The target is a Nicotiana peptidase C1A papain C-terminal domain-containing protein.

Target sequence: MTTVGDQYVLRFPKIGISDWEYLEEYEVTDALDLEPVTTSIDVYPSLLTHHRMAVWYPRPVELPILVPGSDKIQRHALLLTGYGVDTFVIPFYIGKGAWTVDSWMNGYIRVCRDFVKFAAKIRGQVFWRV

Starting minibinder sequence: MELDLNKFLDKNGNFLKKGGKSLAKDARRALIWSRELAEEVKNGKISEKEAKERQKAIDKLEKKIAKKLKELQ

Predicted complex (target, then binder):
């Protein structure tokens, strides 16, 4: 597991990450054994209300939420922190969103791995000024 | 239909062989969809009409899975 430097305390934070390393699908779990990785996922209505430990995937006829006034799909950053396999052999990632701790299950969600289209290691420095 | 995802996944959920990836993905969707429909029916959060429509989608996917399984054998 890679830790992000010393603890940083911010009064008016601007957190930056200066670089990313994209991973092939088969590399993600090995990377997660060492450090969190980042992704961005398409937002669906059921995702926003998923307050359970069950593995999430969009419903059969469910449509993604679009950016207002656009045909572009709305996305949300997700920090992948772990992985597992559901007892019914459903591989998942554990992700933490930017939302409050009241979202999902204390800010964490289990997402079916088939839904995650890419993952990237955080590279460069996590930096800011106090 | 009986699905044995162990043919396609290792202990960490990674795919073991080619040709089974599409089948494994369909099977995982079918399992997730079936569980979510059952939960929503149990909690009274879905109309009978919507439940039937979602069951139709699940049934169609299961037929697709059965076809793909035969093609792999």

All structures and binding effects described here are computed predictions, not measurements.

Q: Does the binder substitution W33->M leave predicted binding unchanged?

A: No, it falls sharply, so the starting design remains the template, the best design so far. W33, in the binder's first helix, hydrogen-bonds to the backbone of target P58 and lies against R59 and P60. With methionine, the candidate cannot be placed reliably on the target. Methionine has neither tryptophan's broad ring nor its ring NH, which suggests that one or both matter here.

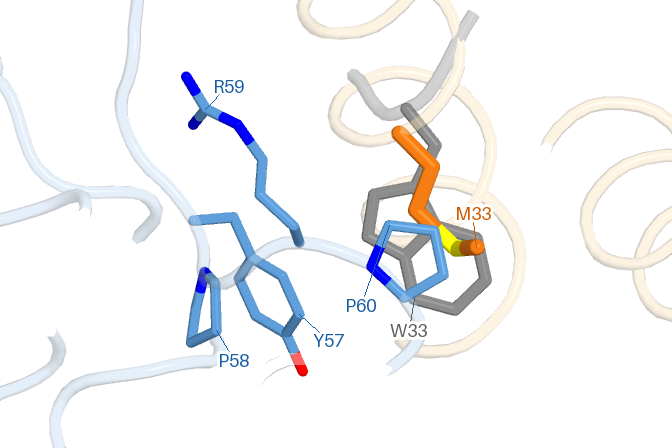
W33->M overlaid on the template's pose, with the old side chain gray, the new one orange, and target Y57, P58, R59 and P60 blue. The close-ups each come from a single predicted structure, whose polar contacts are dashed; the description keeps to bonds found in a majority of the models.

Q: Please excuse the basic question, but what do G13->W and R35->M do to predicted affinity?

A: They reduce it greatly, and the template stays. Binder G13, in a loop, only grazes target P91, whereas R35, in the first helix, forms a salt bridge with target D86 and rests on F88. No dependable binding arrangement emerges for the candidate. The lost charge pair or the bulk added to the loop could be responsible.

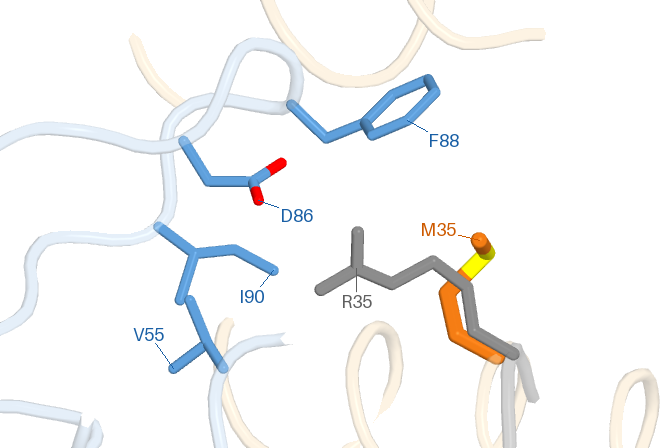
R35->M overlaid on the template's pose, near target V55, D86, F88 and I90.

Q: Would E39->F be considered an affinity-maturing change?

A: Yes, predicted affinity improves, and this candidate becomes the template. In the first helix, E39 hardly reaches target R52, but F39 settles against it. An aromatic face suits arginine's flat charged group and aliphatic stem, which may explain the gain, even though binder R28 loses contact with target I90.

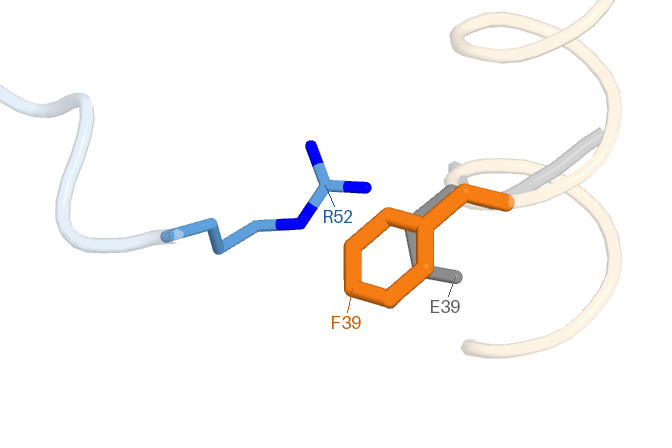
E39->F beside target R52.

Q: Do K11->R and E36->R reduce the binder's affinity for the target?

A: Yes, a steep reduction is predicted, and neither is kept. Binder K11, in a loop, merely brushes target V85, while E36, in the first helix, forms salt bridges with target R52 and R59. The candidate's position on the target is uncertain. Putting a positive charge beside those arginines is the likelier cause, although the substitutions are not tested apart.

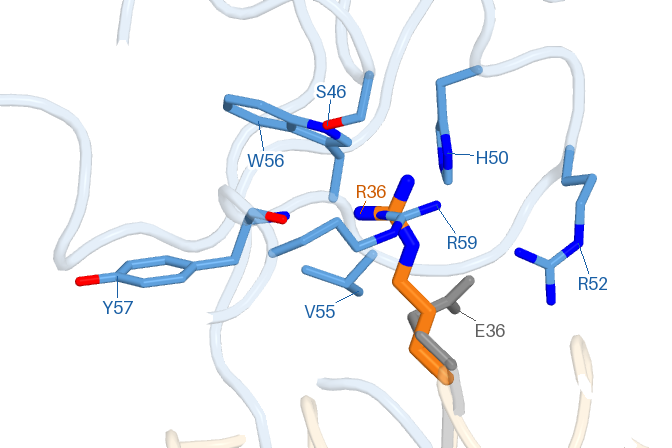
E36->R overlaid on the template's pose, among target residues including H50, R52 and R59.

Q: Do W33->I and R54->E leave binding unchanged?

A: No, modelled binding goes down, and the template stands. Binder I33 still touches target P60 but lacks tryptophan's hydrogen bond to P58 and contact with R59. In the second helix, E54 replaces a like-charge encounter with target R59 by a salt bridge, yet binder E36 loses its own bridge to R59. The new pairing may simply displace the old one, leaving the loss of tryptophan uncompensated.

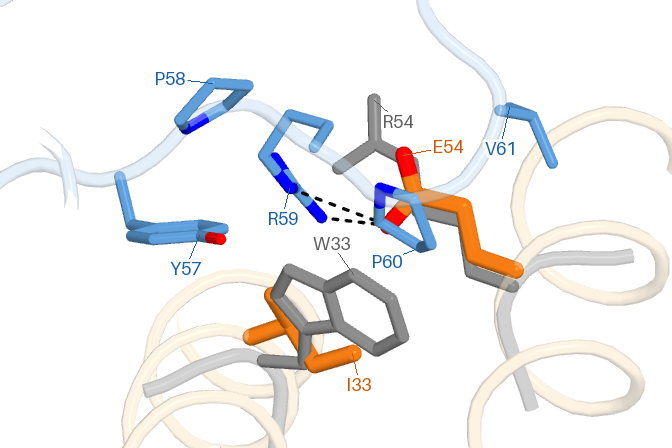
W33->I and R54->E along target residues Y57 to V61.

Q: What does R54->F do to affinity for the target?

A: It leaves predicted affinity about the same, so the template keeps R54. Phenylalanine preserves the contact with target P60 and removes the positive charge near R59, but also gives up touching R59. These effects may cancel, or each may be small.

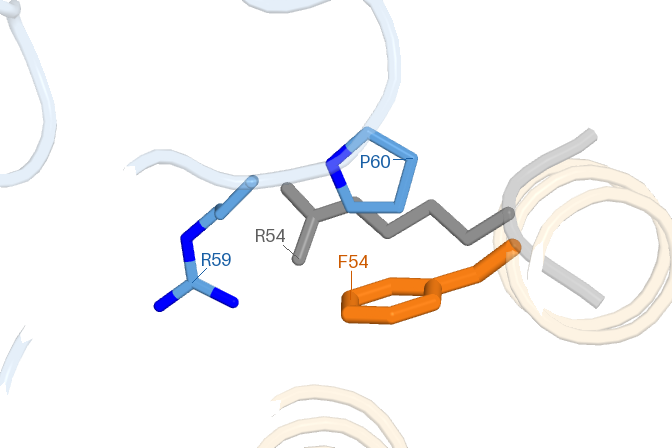
R54->F next to target R59 and P60.

Q: Would K25->R with L31->K count as affinity maturation?

A: No, predicted affinity stays roughly flat, and neither first-helix substitution is adopted. Binder R25 meets target D114 as lysine does. L31 only skims target F88 and I90 in this template, while K31 hydrogen-bonds to the F88 backbone and leans on I90. Binder R28 also regains target I90, and binder R35 bonds to the backbone of target V55 but approaches the like-charged R52. Extra contacts need not add up to a better design.

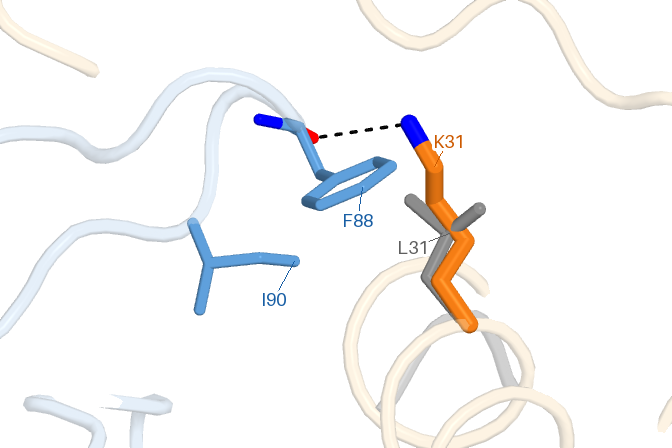
L31->K beside target F88 and I90.

Q: Do R28->K, I32->V, F39->L and R54->I reduce the binder's affinity?

A: Yes, predicted affinity drops far below the template's, and the candidate is set aside without a trustworthy placement. In the template, binder R28 pairs with target D114 and touches P91, binder I32 nestles against target Y57, I90 and C112, and binder F39 and R54 meet target R52 and R59, respectively. Even conservative shortening could loosen this fit, but no single substitution can be blamed.

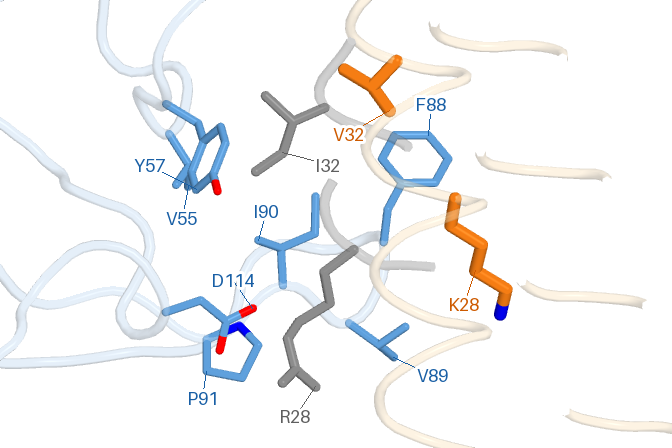
I32->V and R28->K overlaid on the template's pose, with target residues including Y57, I90, P91 and D114.

Q: Do E2->N, N6->Q, F15->L and S22->E leave binding unchanged?

A: No, predicted binding goes up, and all four enter the template. Binder loop positions 2 and 15 and first-helix position 22 have no lasting target contact before or after. In a loop, Q6 grazes target T87 as well as the F88 and V89 that N6 brushes. Elsewhere, binder R28 regains target I90 and binder R35 hydrogen-bonds to the backbone of target V55, while binder A57 leaves target P60. A subtle reseating may explain the gain.

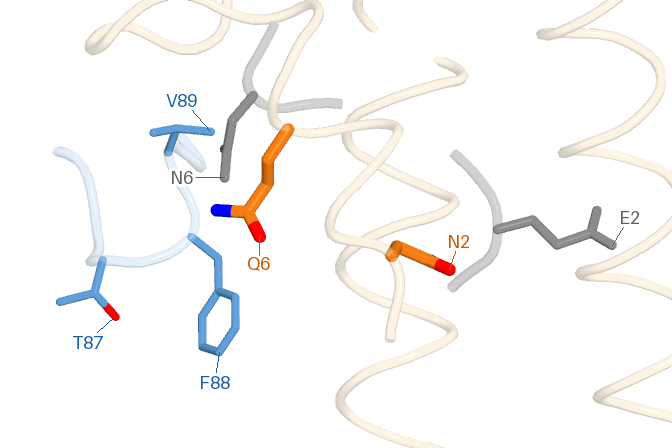
N6->Q and E2->N, with target T87, F88 and V89.

Q: Forgive a simple question, but what do A24->G and A27->V do to affinity?

A: They raise predicted affinity, and both are carried forward. Neither first-helix position holds a stable contact with the target before or after, so the contacts do not explain the result. A change in the binder's internal packing is one possibility.

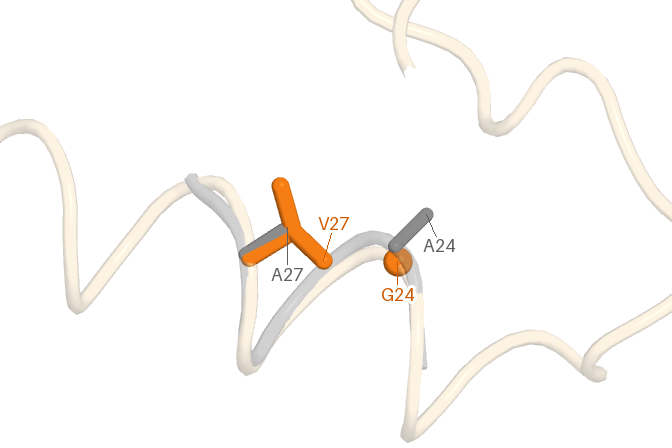
A24->G and A27->V, with no target residue near enough to draw.

Q: Would R54->S be considered an affinity-maturing change?

A: No, computed affinity is essentially flat, and R54 stays. Serine still touches target P60 and removes the like charge near R59, while binder W33 loses its contact with R59. Since a small polar residue and a large aromatic one both do about as well as arginine, position 54 appears tolerant.

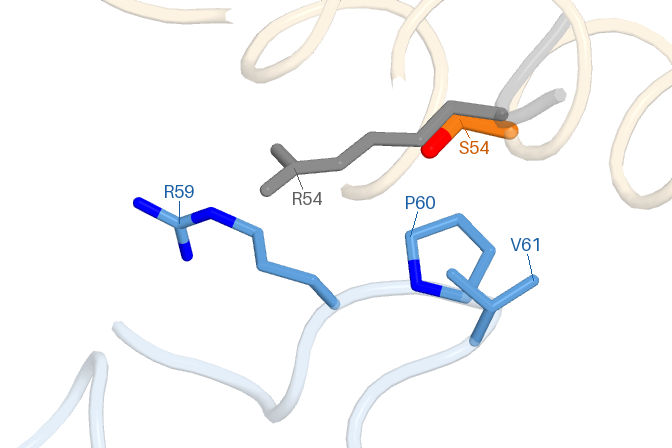
R54->S near target R59, P60 and V61.

Q: Does R29->W reduce the binder's affinity for the target?

A: Yes, the predicted loss is large, and the template is retained. Binder R29, in the first helix, lies against target Y57, and with tryptophan no convincing complex is found. The rigid ring may not fit where a flexible arginine does, or the positive charge may matter.

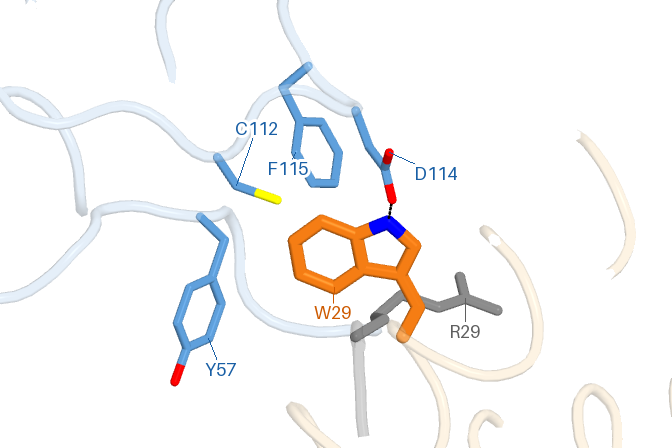
R29->W overlaid on the template's pose, near target Y57, C112, D114 and F115.

Q: Do K17->L and V41->I leave binding unchanged?

A: Yes, predicted binding is about the same, and the template keeps its residues. Binder position 17, in a loop, and position 41, in the first helix, make no persistent target contact in either form, which fits a neutral result.

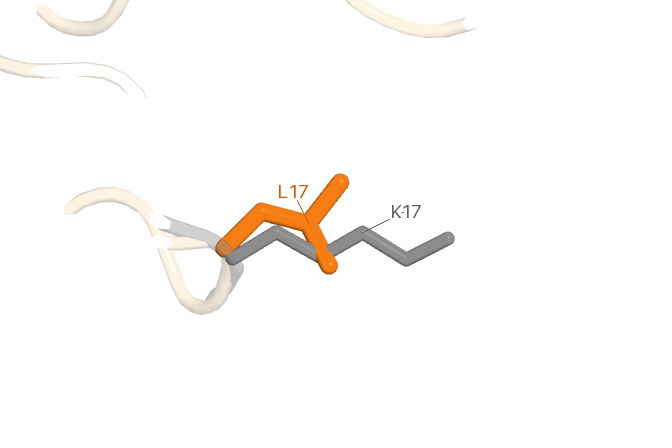
K17->L, with no target residue close enough to show.

Q: What do Q6->K and E36->F do to affinity for the target?

A: They reduce predicted affinity and are dropped. Binder Q6 rests on target F88 and V89 in the current template, and K6 keeps those contacts while adding a hydrogen bond to the T87 backbone. Binder F36 touches target H50, W56 and R59 but cannot make glutamate's salt bridges to R52 and R59. Binder R35 also loses its bond to target V55. The added packing seems a poor replacement for charge pairing.

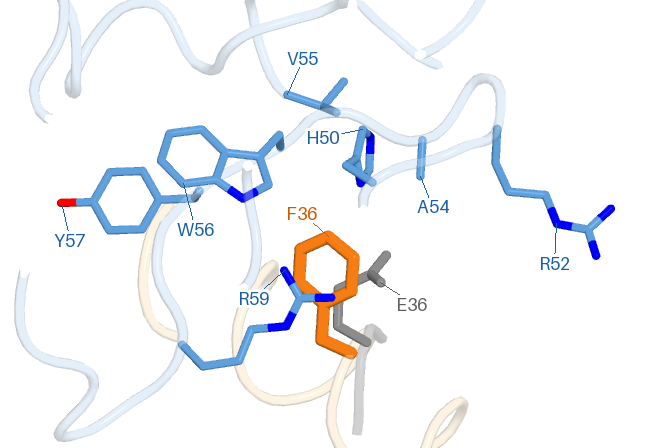
E36->F among target residues including H50, R52, W56 and R59.

Q: Would Q6->M, R29->K, F39->E and R54->E together mature affinity?

A: No, they erode predicted affinity, so the template holds. Binder M6 gives up target F88 and V89 for a faint touch on T87. Binder K29 and E39 still meet target Y57 and R52, respectively, and E54 gains a salt bridge to target R59. Elsewhere, binder E40 gains packing against R59 as E36 loses it, and binder R28 and R35 lose their links to target I90 and V55. These scattered losses may outweigh the new bridge.

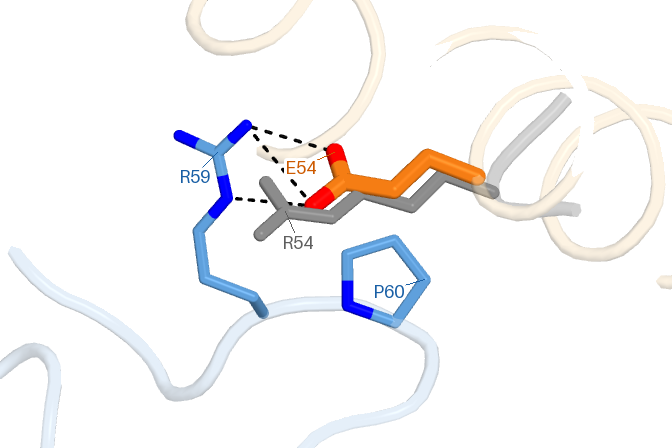
R54->E beside target R59 and P60.

Q: Do Q6->S, E36->Y, F39->Y and E40->A reduce the binder's affinity?

A: Yes, predicted affinity falls a long way, and none is kept. The candidate has no reliable docked position. It removes binder E36 and E40, the first-helix acids that pair with target R59, and alters the side chains resting on target F88, V89 and R52. Losing the acids is a plausible cause, consistent with the other candidates that replace E36.

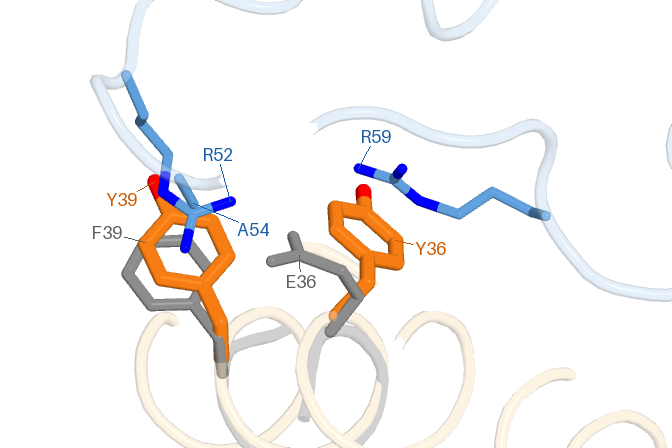
E36->Y and F39->Y overlaid on the template's pose, with target R52, A54 and R59.

Q: Do Q6->N, E22->S, G24->A and F39->E leave binding unchanged?

A: No, predicted binding goes down markedly, and the template stays. Each substitution restores a starting residue. Binder N6 now only grazes target F88 and V89, binder E39 scarcely reaches target R52, and binder R35 loses its bond to target V55. Positions 22 and 24 still lack lasting target contacts. This supports the value of the template's residues as a group without showing which matters most.

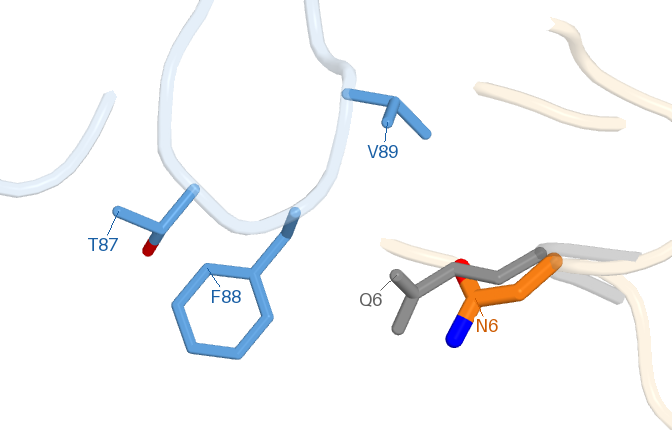
Q6->N near target T87, F88 and V89.

The best design overall is the template that carries E2->N, N6->Q, F15->L, S22->E, A24->G, A27->V and E39->F. It is predicted to bind far better than the starting design, and its interface is modelled with confidence.

Final sequence: MNLDLQKFLDKNGNLLKKGGKELGKDVRRALIWSRELAFEVKNGKISEKEAKERQKAIDKLEKKIAKKLKELQ

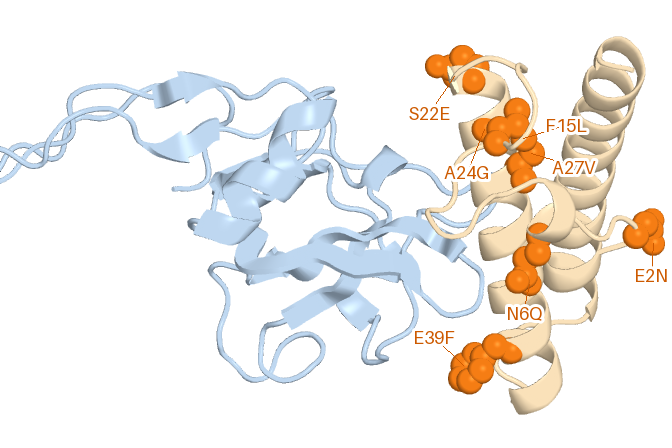
The whole final complex, with the target pale blue, the binder pale orange, and side chains that differ from the start as orange spheres.

The predictions favor a binder whose first helix matches the target's charges. Facing the target loop that holds R52 and R59, they favor acidic E36 and E40, an aromatic F39 against R52, and W33 to cover R59 and P60 while bonding to the P58 backbone. Facing target E25, D114 and D86, the favored design offers basic K21, R28 and R35, respectively. Binder L31 and I32 supply hydrophobic contact around target I90, binder R29 lies on target Y57, and binder loop residues Q6 and L9 rest on target V89. Single substitutions directly support W33, F39 and R29, while the other preferences rest on grouped substitutions or modelled contacts alone.

The predictions argue against replacing W33 with an aliphatic residue or putting tryptophan at position 29 and, less directly, against removing the charge of R35 or E36. Binder position 54 accepts very different side chains, but a salt bridge from it does not rescue losses elsewhere. Positions away from the interface also deserve attention, since G24 and V27 together improve predicted binding without any stable contact with the target.